# Reading the interface between a minibinder and acetolactate synthase

The surface covered by this binder was a stretch of β-sheet and its bordering loops, with exposed aromatic side chains set among polar and charged ones. It belonged to acetolactate synthase from a Planctomycetaceae bacterium, an enzyme of branched-chain amino acid synthesis.

Target sequence: MPSSWDEDSAVGPATSRGRDWPCLRQFVIFLENRVGSLHDLLRRVERDDLRIVALSIVDSSDCAVARVIVDHYERAQELLRFSGMHFFETDVIGLLLPRVEQPHTAVLGSMMSAELNVQYVYPMLYRRGGRGSIALYATETEEVLRVVRERGLELVTEDDLIHLDEFG

Starting minibinder, 63 residues: MFIVFKVSFQGEDKAALLLIDEDGFAYEVLYDLKKEEIVMVNDSEADKEELKKAIEEYLEENR

Here is the predicted structure of the unmutated complex.
Amino acid sequence: MPSSWDEDSAVGPATSRGRDWPCLRQFVIFLENRVGSLHDLLRRVERDDLRIVALSIVDSSDCAVARVIVDHYERAQELLRFSGMHFFETDVIGLLLPRVEQPHTAVLGSMMSAELNVQYVYPMLYRRGGRGSIALYATETEEVLRVVRERGLELVTEDDLIHLDEFG
Amino acid sequence: MFIVFKVSFQGEDKAALLLIDEDGFAYEVLYDLKKEEIVMVNDSEADKEELKKAIEEYLEENR
């Protein structure tokens, strides 16, 4: 392949079978650290046509930060933008847990062996063939993706999350 | 020392930022652009003065 194809530019709309950007998109939402803030978020996000696939809360003395992955990214993005909530979006890597006795250890051990810093992981509701899945965040995303590919770990993509609704 | 890894402007009033320290730890920050203050940070033990300095330096360089 020509080296000119290594650009990190935005993915075009017609790359249906090409390997574009394999990450999931996570919302990082800032909540006031008060009773009911998380519940208010959940009421705004959970709808008949929008489901939370993964949720992680980091609580500090000043605020709570909610990390959210949904089945329909653009729907949630629109909803959050009009809600007045403060948030940003970041890439996370969705991984299907391997069929081994200690699957979390196997995944995290692979990253540690490659000297990659994993900031956090949290479970996702997505399952395939009895295998659970996790969202993994690391600042060295491209290096993590390389390890995933080299170790034969399986990615969970945004397309997989959309199909979750089809089976539910 | 902190590096601004990602910024999302929330209109003219706020910026939501992701900063990374030299050990690779990530800090999720909400910054008030008009008051020039950190409003929220995901780690109460974070060095808010150093985070603020890094944010302001970034904003001056990327105005």
């Amino acid at each position: 392949m020509p080296s000119s194809w290594d650009e990190d530019s935005a993915v075009g709309p017609a790359t249906s079978r090409g390997r574009d950007w394999p990450c999931l998109r996570q919302f990082v939402i800032f909540l006031e650290n008060r009773v009911g803030s998380l519940h208010d978020l959940l009421r705004r996000v959970e709808r008949d046509d929008l489901r939370i696939v993964a949720l992680s809360i980091v609580d500090s003395s000043d605020c709570a930060v909610a990390r959210v992955i949904v089945d329909h990214y653009e729907r949630a993005q629109e909803l959050l933008r009009f809600s007045g909530m403060h948030f940003f979006e970041t890439d996370v890597i969705g991984l299907l847990l391997p069929r081994v006795e200690q699957p979390h250890t196997a995944v995290l051990g692979s990253m540690m062996s490659a000297e990659l810093n994993v900031q956090y992981v949290y479970p996702m509701l997505y399952r395939r063939g009895g295998r659970g899945s996790i969202a993994l965040y690391a600042t060295e995303t491209e290096e993590v993706l390389r390890v995933v590919r080299e170790r034969g770990l399986e990615l969970v993509t945004e397309d997989d999350l959309i199909h979750l609704d089809e089976f539910g | 020392m902190f590096i601004v890894f990602k910024v999302s402007f929330q209109g003219e009033d706020k910026a939501a930022l992701l900063l990374i320290d030299e050990d690779g730890f990530a800090y999720e920050v909400l910054y008030d652009l008009k008051k020039e203050e950190i409003v929220m940070v995901n780690d109460s033990e974070a060095d808010k003065e150093e985070l603020k300095k890094a944010i302001e330096e970034y904003l001056e360089e990327n105005r």

All structures were generated by a model, and all effects on binding were predicted from them rather than measured. Each variant applied one or more swaps to the running best and was compared with it.

## The sheet facing target Phe30 and Phe88

The first variant, S8V with A16S and V29F, gave a predicted loss. Binder Ser8 and Ala16 had rested against target Phe88, while binder Val29 only grazed target Phe30. The variant could not be placed reliably on the target, so there were no new contacts to interpret.

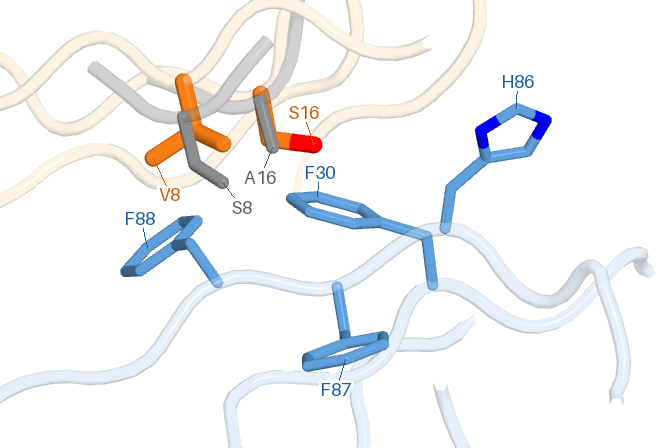
A16S and S8V beside target Phe30, His86, Phe87 and Phe88, with old side chains gray, new ones orange and target residues blue. These views use one predicted model apiece and draw its polar contacts as dashes; the text counts only contacts that most of the models share.

With E28Y, V29I and L30E, predicted affinity was lower. On the binder's third strand, Glu28 had formed a salt bridge with target Arg67, and Leu30 had covered target Phe30 and His86. No dependable pose emerged. Removing a charge pair and putting a carboxylate beside an aromatic ring were both plausible costs.

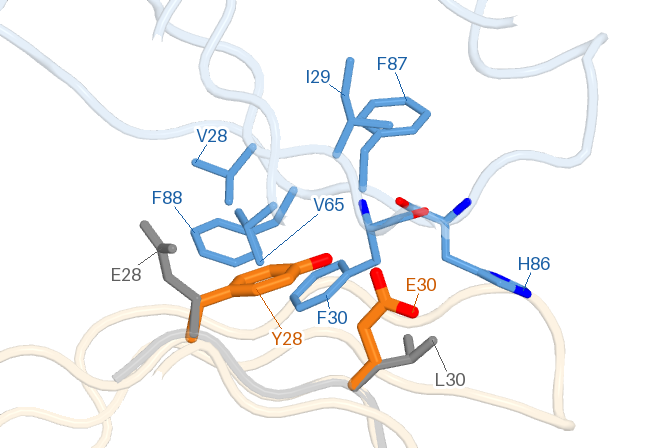
E28Y and L30E, laid onto the earlier pose, near target Val28, Phe30, His86 and Phe88.

## Around target His86

Q10N and D23G together were predicted to boost binding. Binder Gln10, in a loop, had hydrogen-bonded to the backbone of target Phe87. The shorter Asn10 bonded to the backbone of target Gly84 and stayed against His86, while binder Ser8 took up a bond to Phe87. Binder position 23 only brushed target Asn117 before and after. The shorter amide may have fitted this edge better, though neither swap was isolated. Both entered the running best.

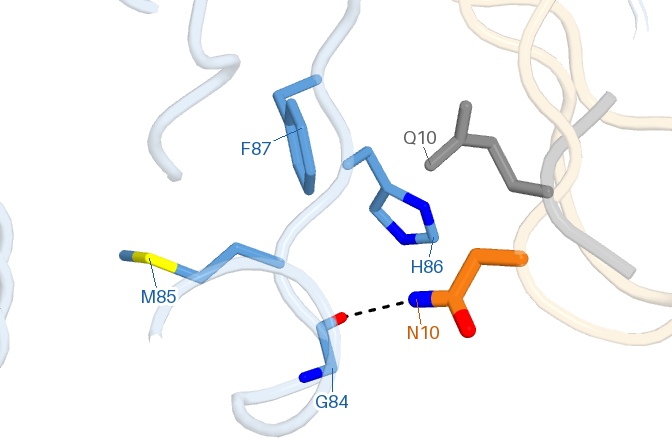
Q10N beside target Gly84, Met85, His86 and Phe87.

Pairing V4M with L30H sent computed binding sharply down. Binder Val4 had made no lasting target contact, whereas Leu30 had lain on target Phe30 and His86. The new pose was uncertain. A polar imidazole may have been a poor substitute for leucine, but the methionine could also have disturbed the binder's fold.

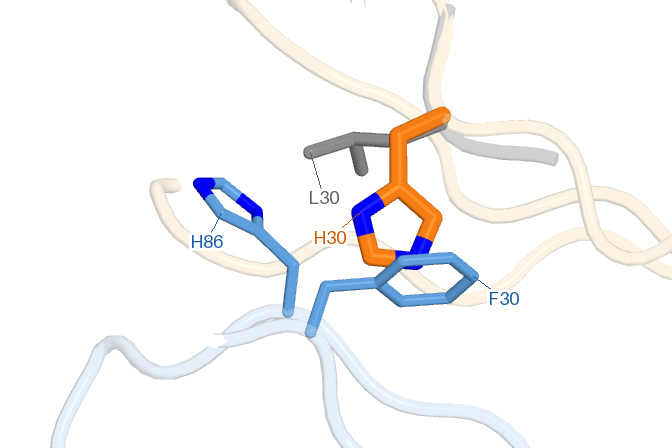
L30H, laid onto the earlier pose, with target Phe30 and His86.

For F5L, F25H and L30Y, the predicted effect was negative. Binder Tyr30 kept leucine's partners and added a hydrogen bond to target His86. Binder His25 bonded to target Gln119, which the phenylalanine had scarcely reached, and position 5 still lacked a steady partner. Binder Ala16 lost contact with target Phe87, but the contacts did not clearly explain the result. Extra hydrogen bonds need not pay, since polar groups must give up water to form them.

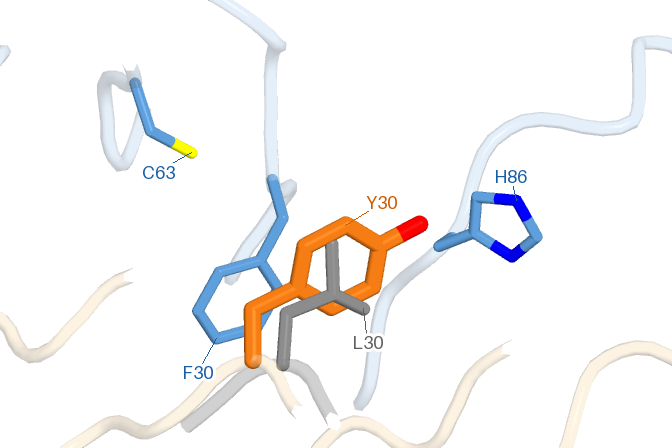
L30Y among target Phe30, Cys63 and His86.

## Along the binder's strands

A16I alone produced a large predicted loss. Binder Ala16, on the second strand, had fitted against target Phe30 and Phe87, and the isoleucine variant had no trustworthy placement. Space that suited a methyl group was probably too tight for a larger, branched side chain.

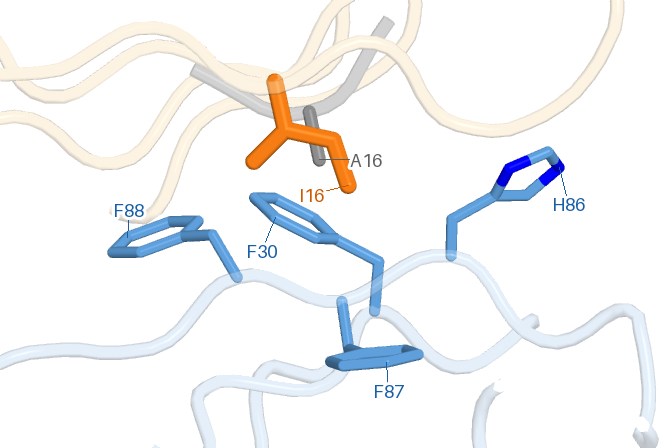
A16I next to target Phe30, His86, Phe87 and Phe88.

V39P was predicted to diminish binding greatly. Binder Val39 had no steady target contact, but it shared the fourth strand with Met40 and Val41, which did. The variant's pose was unresolved. Proline lacks a backbone amide hydrogen and may have distorted the strand that presented those neighbours.

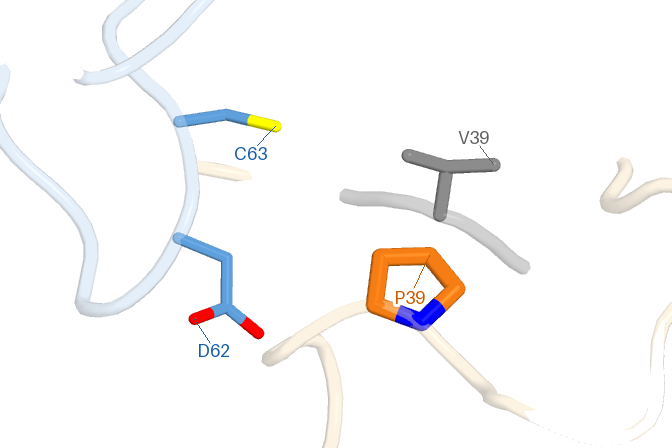
V39P, laid onto the earlier pose, near target Asp62 and Cys63.

After L17I and V29P, predicted affinity was far lower. Binder Leu17 and Val29 had only skimmed target Phe88 and Phe30, respectively, and no reliable complex was obtained. Proline within a strand was again a likely cause, although its effect could not be separated from the isoleucine's.

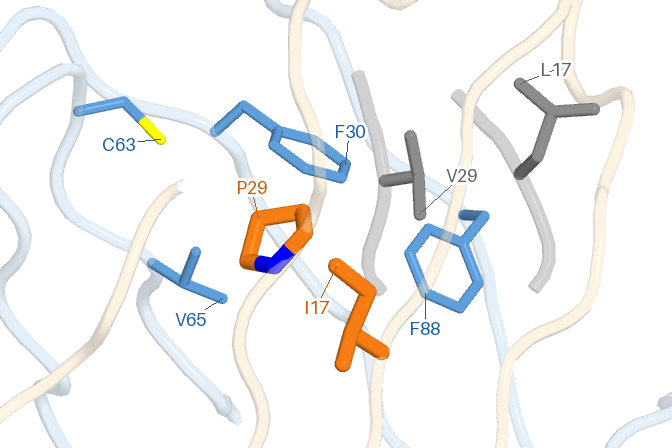
V29P and L17I with target Phe30, Cys63, Val65 and Phe88.

The single swap F5D brought a large predicted gain. Neither phenylalanine nor aspartate at this first-strand position held a steady target contact. Elsewhere, binder Lys6 shifted its packing from target Glu89 to Phe88, and binder Asn10 gained hydrogen bonds to the backbone of target Leu80 and Arg81. The benefit seemed indirect, perhaps a change in how the strand and following loop settled. Asp5 was carried forward.

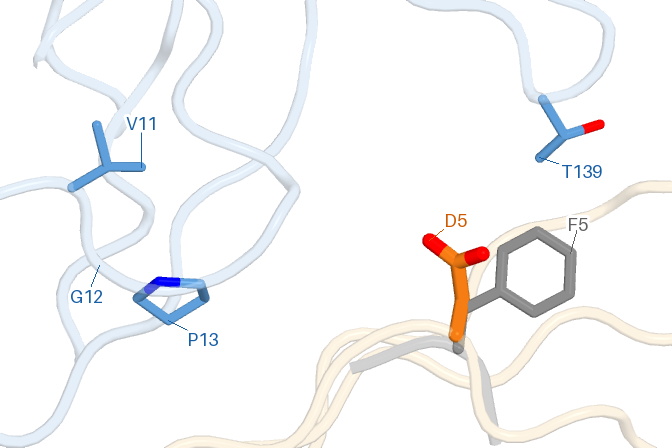
F5D with target Val11, Gly12, Pro13 and Thr139.

## The first two strands and their connecting loop

Combining S8K, K14T and L17W had a strongly negative predicted effect. Binder Lys8 formed a salt bridge with target Glu89 but gave up serine's bond to the Phe87 backbone. Binder Thr14 hydrogen-bonded to target His86 but lacked lysine's salt bridge to Glu32, and binder Trp17 stayed peripheral. The pose shifted, and binder Asn10 let go of target Leu80 and Arg81. The new contacts apparently did not repay those lost.

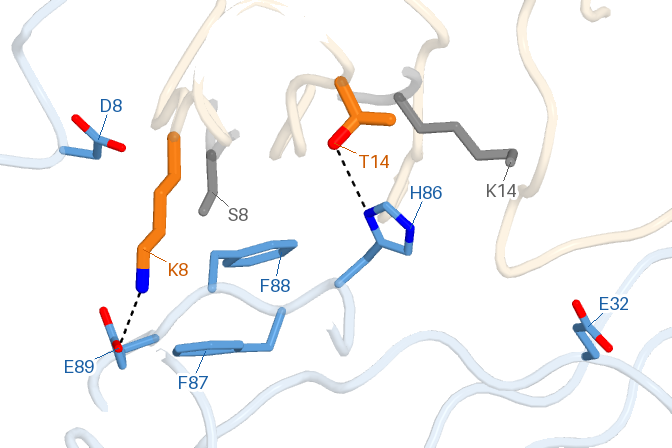
S8K and K14T with target Asp8, Glu32, His86, Phe88 and Glu89.

With L17M, computed binding went down. Binder Met17, like leucine, hardly met target Phe88. Farther away, binder Asn10 lost its bonds to target Leu80 and Arg81 and leaned on His86. This suggested that even a conservative swap on the strand could unsettle the loop.

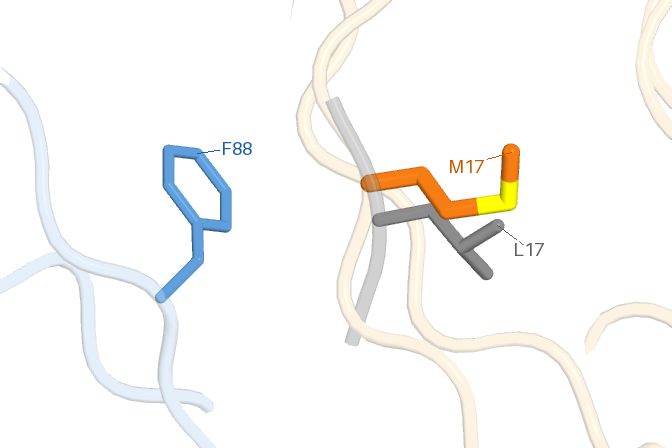
L17M beside target Phe88.

K6I led to a predicted loss. Binder Ile6 kept lysine's contact with target Phe88 and also reached Thr90. However, the bond from binder Asp13 to target His86 disappeared, as did the salt bridge from binder Lys14 to target Glu32. Those polar links may have mattered more than the added packing.

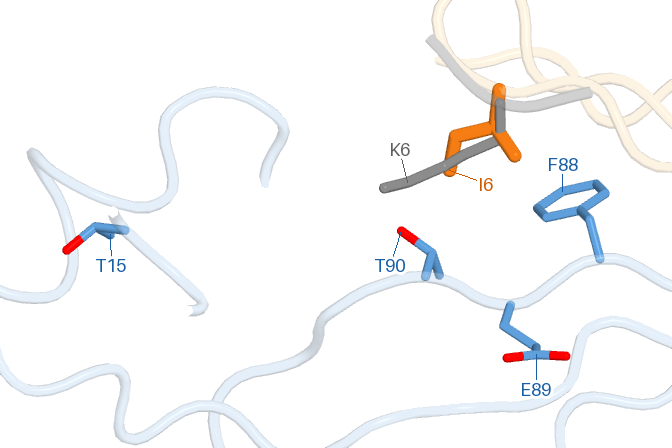
K6I near target Thr15, Phe88, Glu89 and Thr90.

D13E left predicted affinity lower. Binder Asp13 had hydrogen-bonded to target His86, whereas Glu13 found no lasting partner, and binder Asn10 lost its hold on target Leu80 and Arg81. Since the charge was unchanged, side-chain length probably made the difference in this loop.

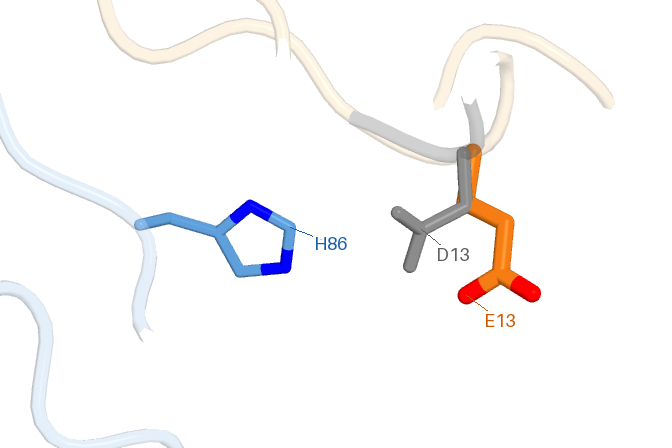
D13E beside target His86.

## The third and fourth strands and the interface rim

L18M, E28L and S44H together drove computed binding steeply down. Binder Met18 kept target Phe88 and added Thr90, while binder His44 met target Ser60 where serine had only grazed Asp62. Binder Leu28 lay against target Val28, Phe30 and Phe88 but could not replace the salt bridge to Arg67. That loss, along with binder Asn10's bonds to target Leu80 and Arg81, may have outweighed the broader hydrophobic contact.

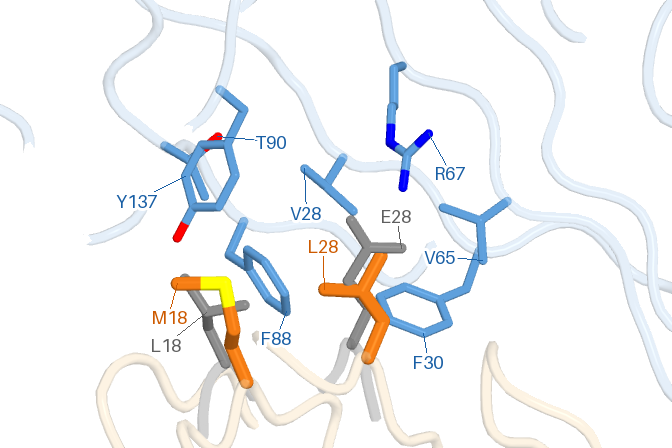
E28L and L18M among target Val28, Phe30, Arg67, Phe88 and Thr90.

For S8G, A26N and K48Y, the predicted effect was positive. Binder Ala26 had touched target Tyr137 and made a backbone hydrogen bond to Gln119. Asn26 stayed against Tyr137 and bonded instead to it and to target Thr139, both hydroxyl-bearing residues suited to an amide. Binder Gly8 gave up serine's bond to target Phe87, and binder Tyr48 lost lysine's salt bridge to target Asp62. Binder Asn10 also gained a backbone bond to target His86. Asn26 was a plausible contributor, but no swap was tested alone. All three joined the running best.

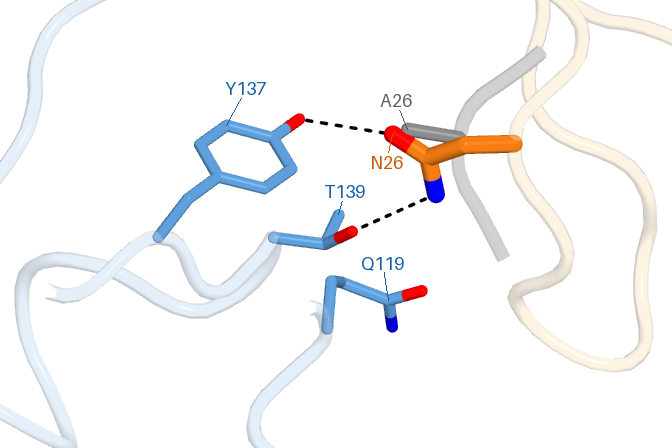
A26N with target Gln119, Tyr137 and Thr139.

The variant carrying L17I, E28V and V41F showed a large predicted loss. Binder Val28 touched target Phe30 and Phe88 but left Arg67 without its salt bridge. Binder Phe41 lost valine's main-chain hydrogen bond with target Asp62, and binder position 17 remained marginal. Once more, hydrophobic contact seemed a poor exchange for specific polar links.

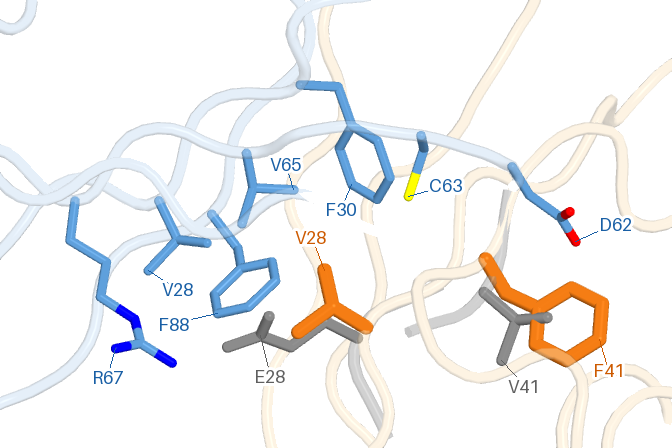
E28V and V41F near target Phe30, Asp62, Cys63, Arg67 and Phe88.

K14R, N42Y and Y48W were predicted to diminish binding substantially. Binder Arg14 preserved the salt bridge to target Glu32, and binder position 48 still had no steady partner. Binder Tyr42 lay on target Val58 and Ser60, where asparagine had met Cys63. Binder Asn10 and Asp13 lost their bonds to target His86, and binder Met40 came off target Phe30. These wider losses may explain the outcome, though they implicated no single swap.

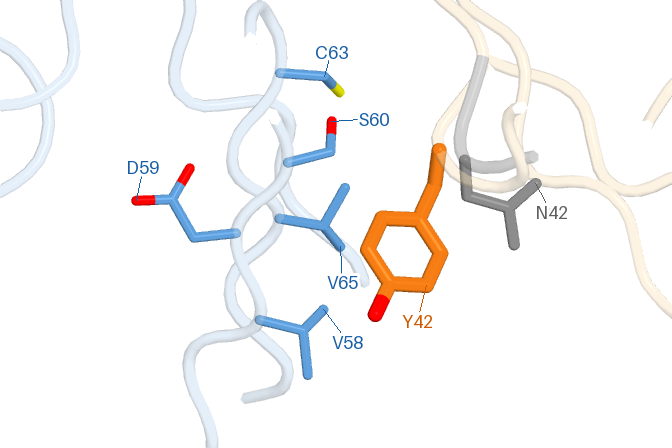
N42Y beside target Val58, Asp59, Ser60, Cys63 and Val65.

With L30I alone, predicted affinity was much lower. Binder Ile30 still touched target Phe30 and His86 but no longer reached Glu32. Binder Lys14 also parted from target Glu32, and binder Asp13 from target His86. Leucine and isoleucine are isomers, so the position of the branch probably mattered more here than hydrophobicity.

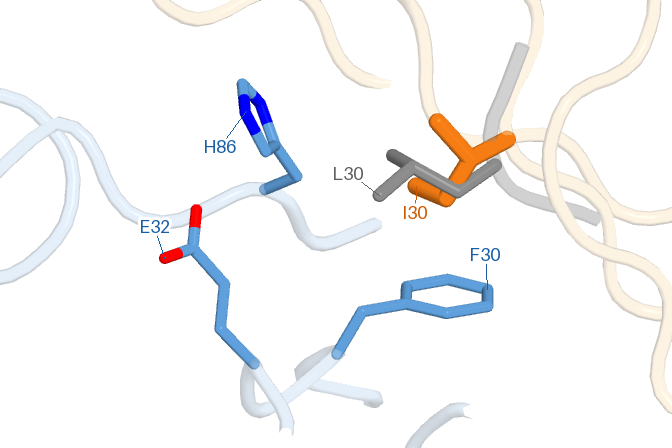
L30I with target Phe30, Glu32 and His86.

## The whole interface

The best design overall carried F5D, S8G, Q10N, D23G, A26N and K48Y. Its predicted affinity was far higher than the starting design's, and its interface was modelled with confidence.

Final sequence: MFIVDKVGFNGEDKAALLLIDEGGFNYEVLYDLKKEEIVMVNDSEADYEELKKAIEEYLEENR

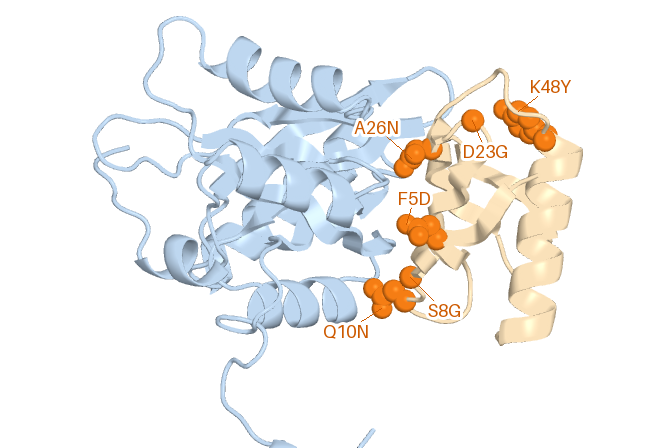
The final complex, with the target pale blue, the binder pale orange and side chains that differ from the start as orange spheres.

The predictions favored a closely fitted nonpolar centre over target Phe30 and Phe88. On the binder, this meant a small residue at 16 and leucine at 30, supported by Leu18, Met40 and the long side chain of Lys6. Small residues also seemed preferable at 8, though that position was never changed alone.

Around this centre, they favored polar groups of suitable reach: binder Asn10 against the backbone of target Leu80, Arg81 and Met85, binder Asp13 at target His86, and binder Asn26 at target Tyr137 and Thr139. Binder Lys14 and Glu28 paired with target Glu32 and Arg67, respectively, and binder Val41 held the main chain of target Asp62. Of these, only Asp13 was tested by a single swap. Aspartate was also favored over phenylalanine at binder position 5, despite having no steady target contact.

The predictions argued against proline in the binder's strands, bulk at 16, lengthening Asp13, replacing Leu17 or Leu30, and trading the polar links for extra hydrophobic contact.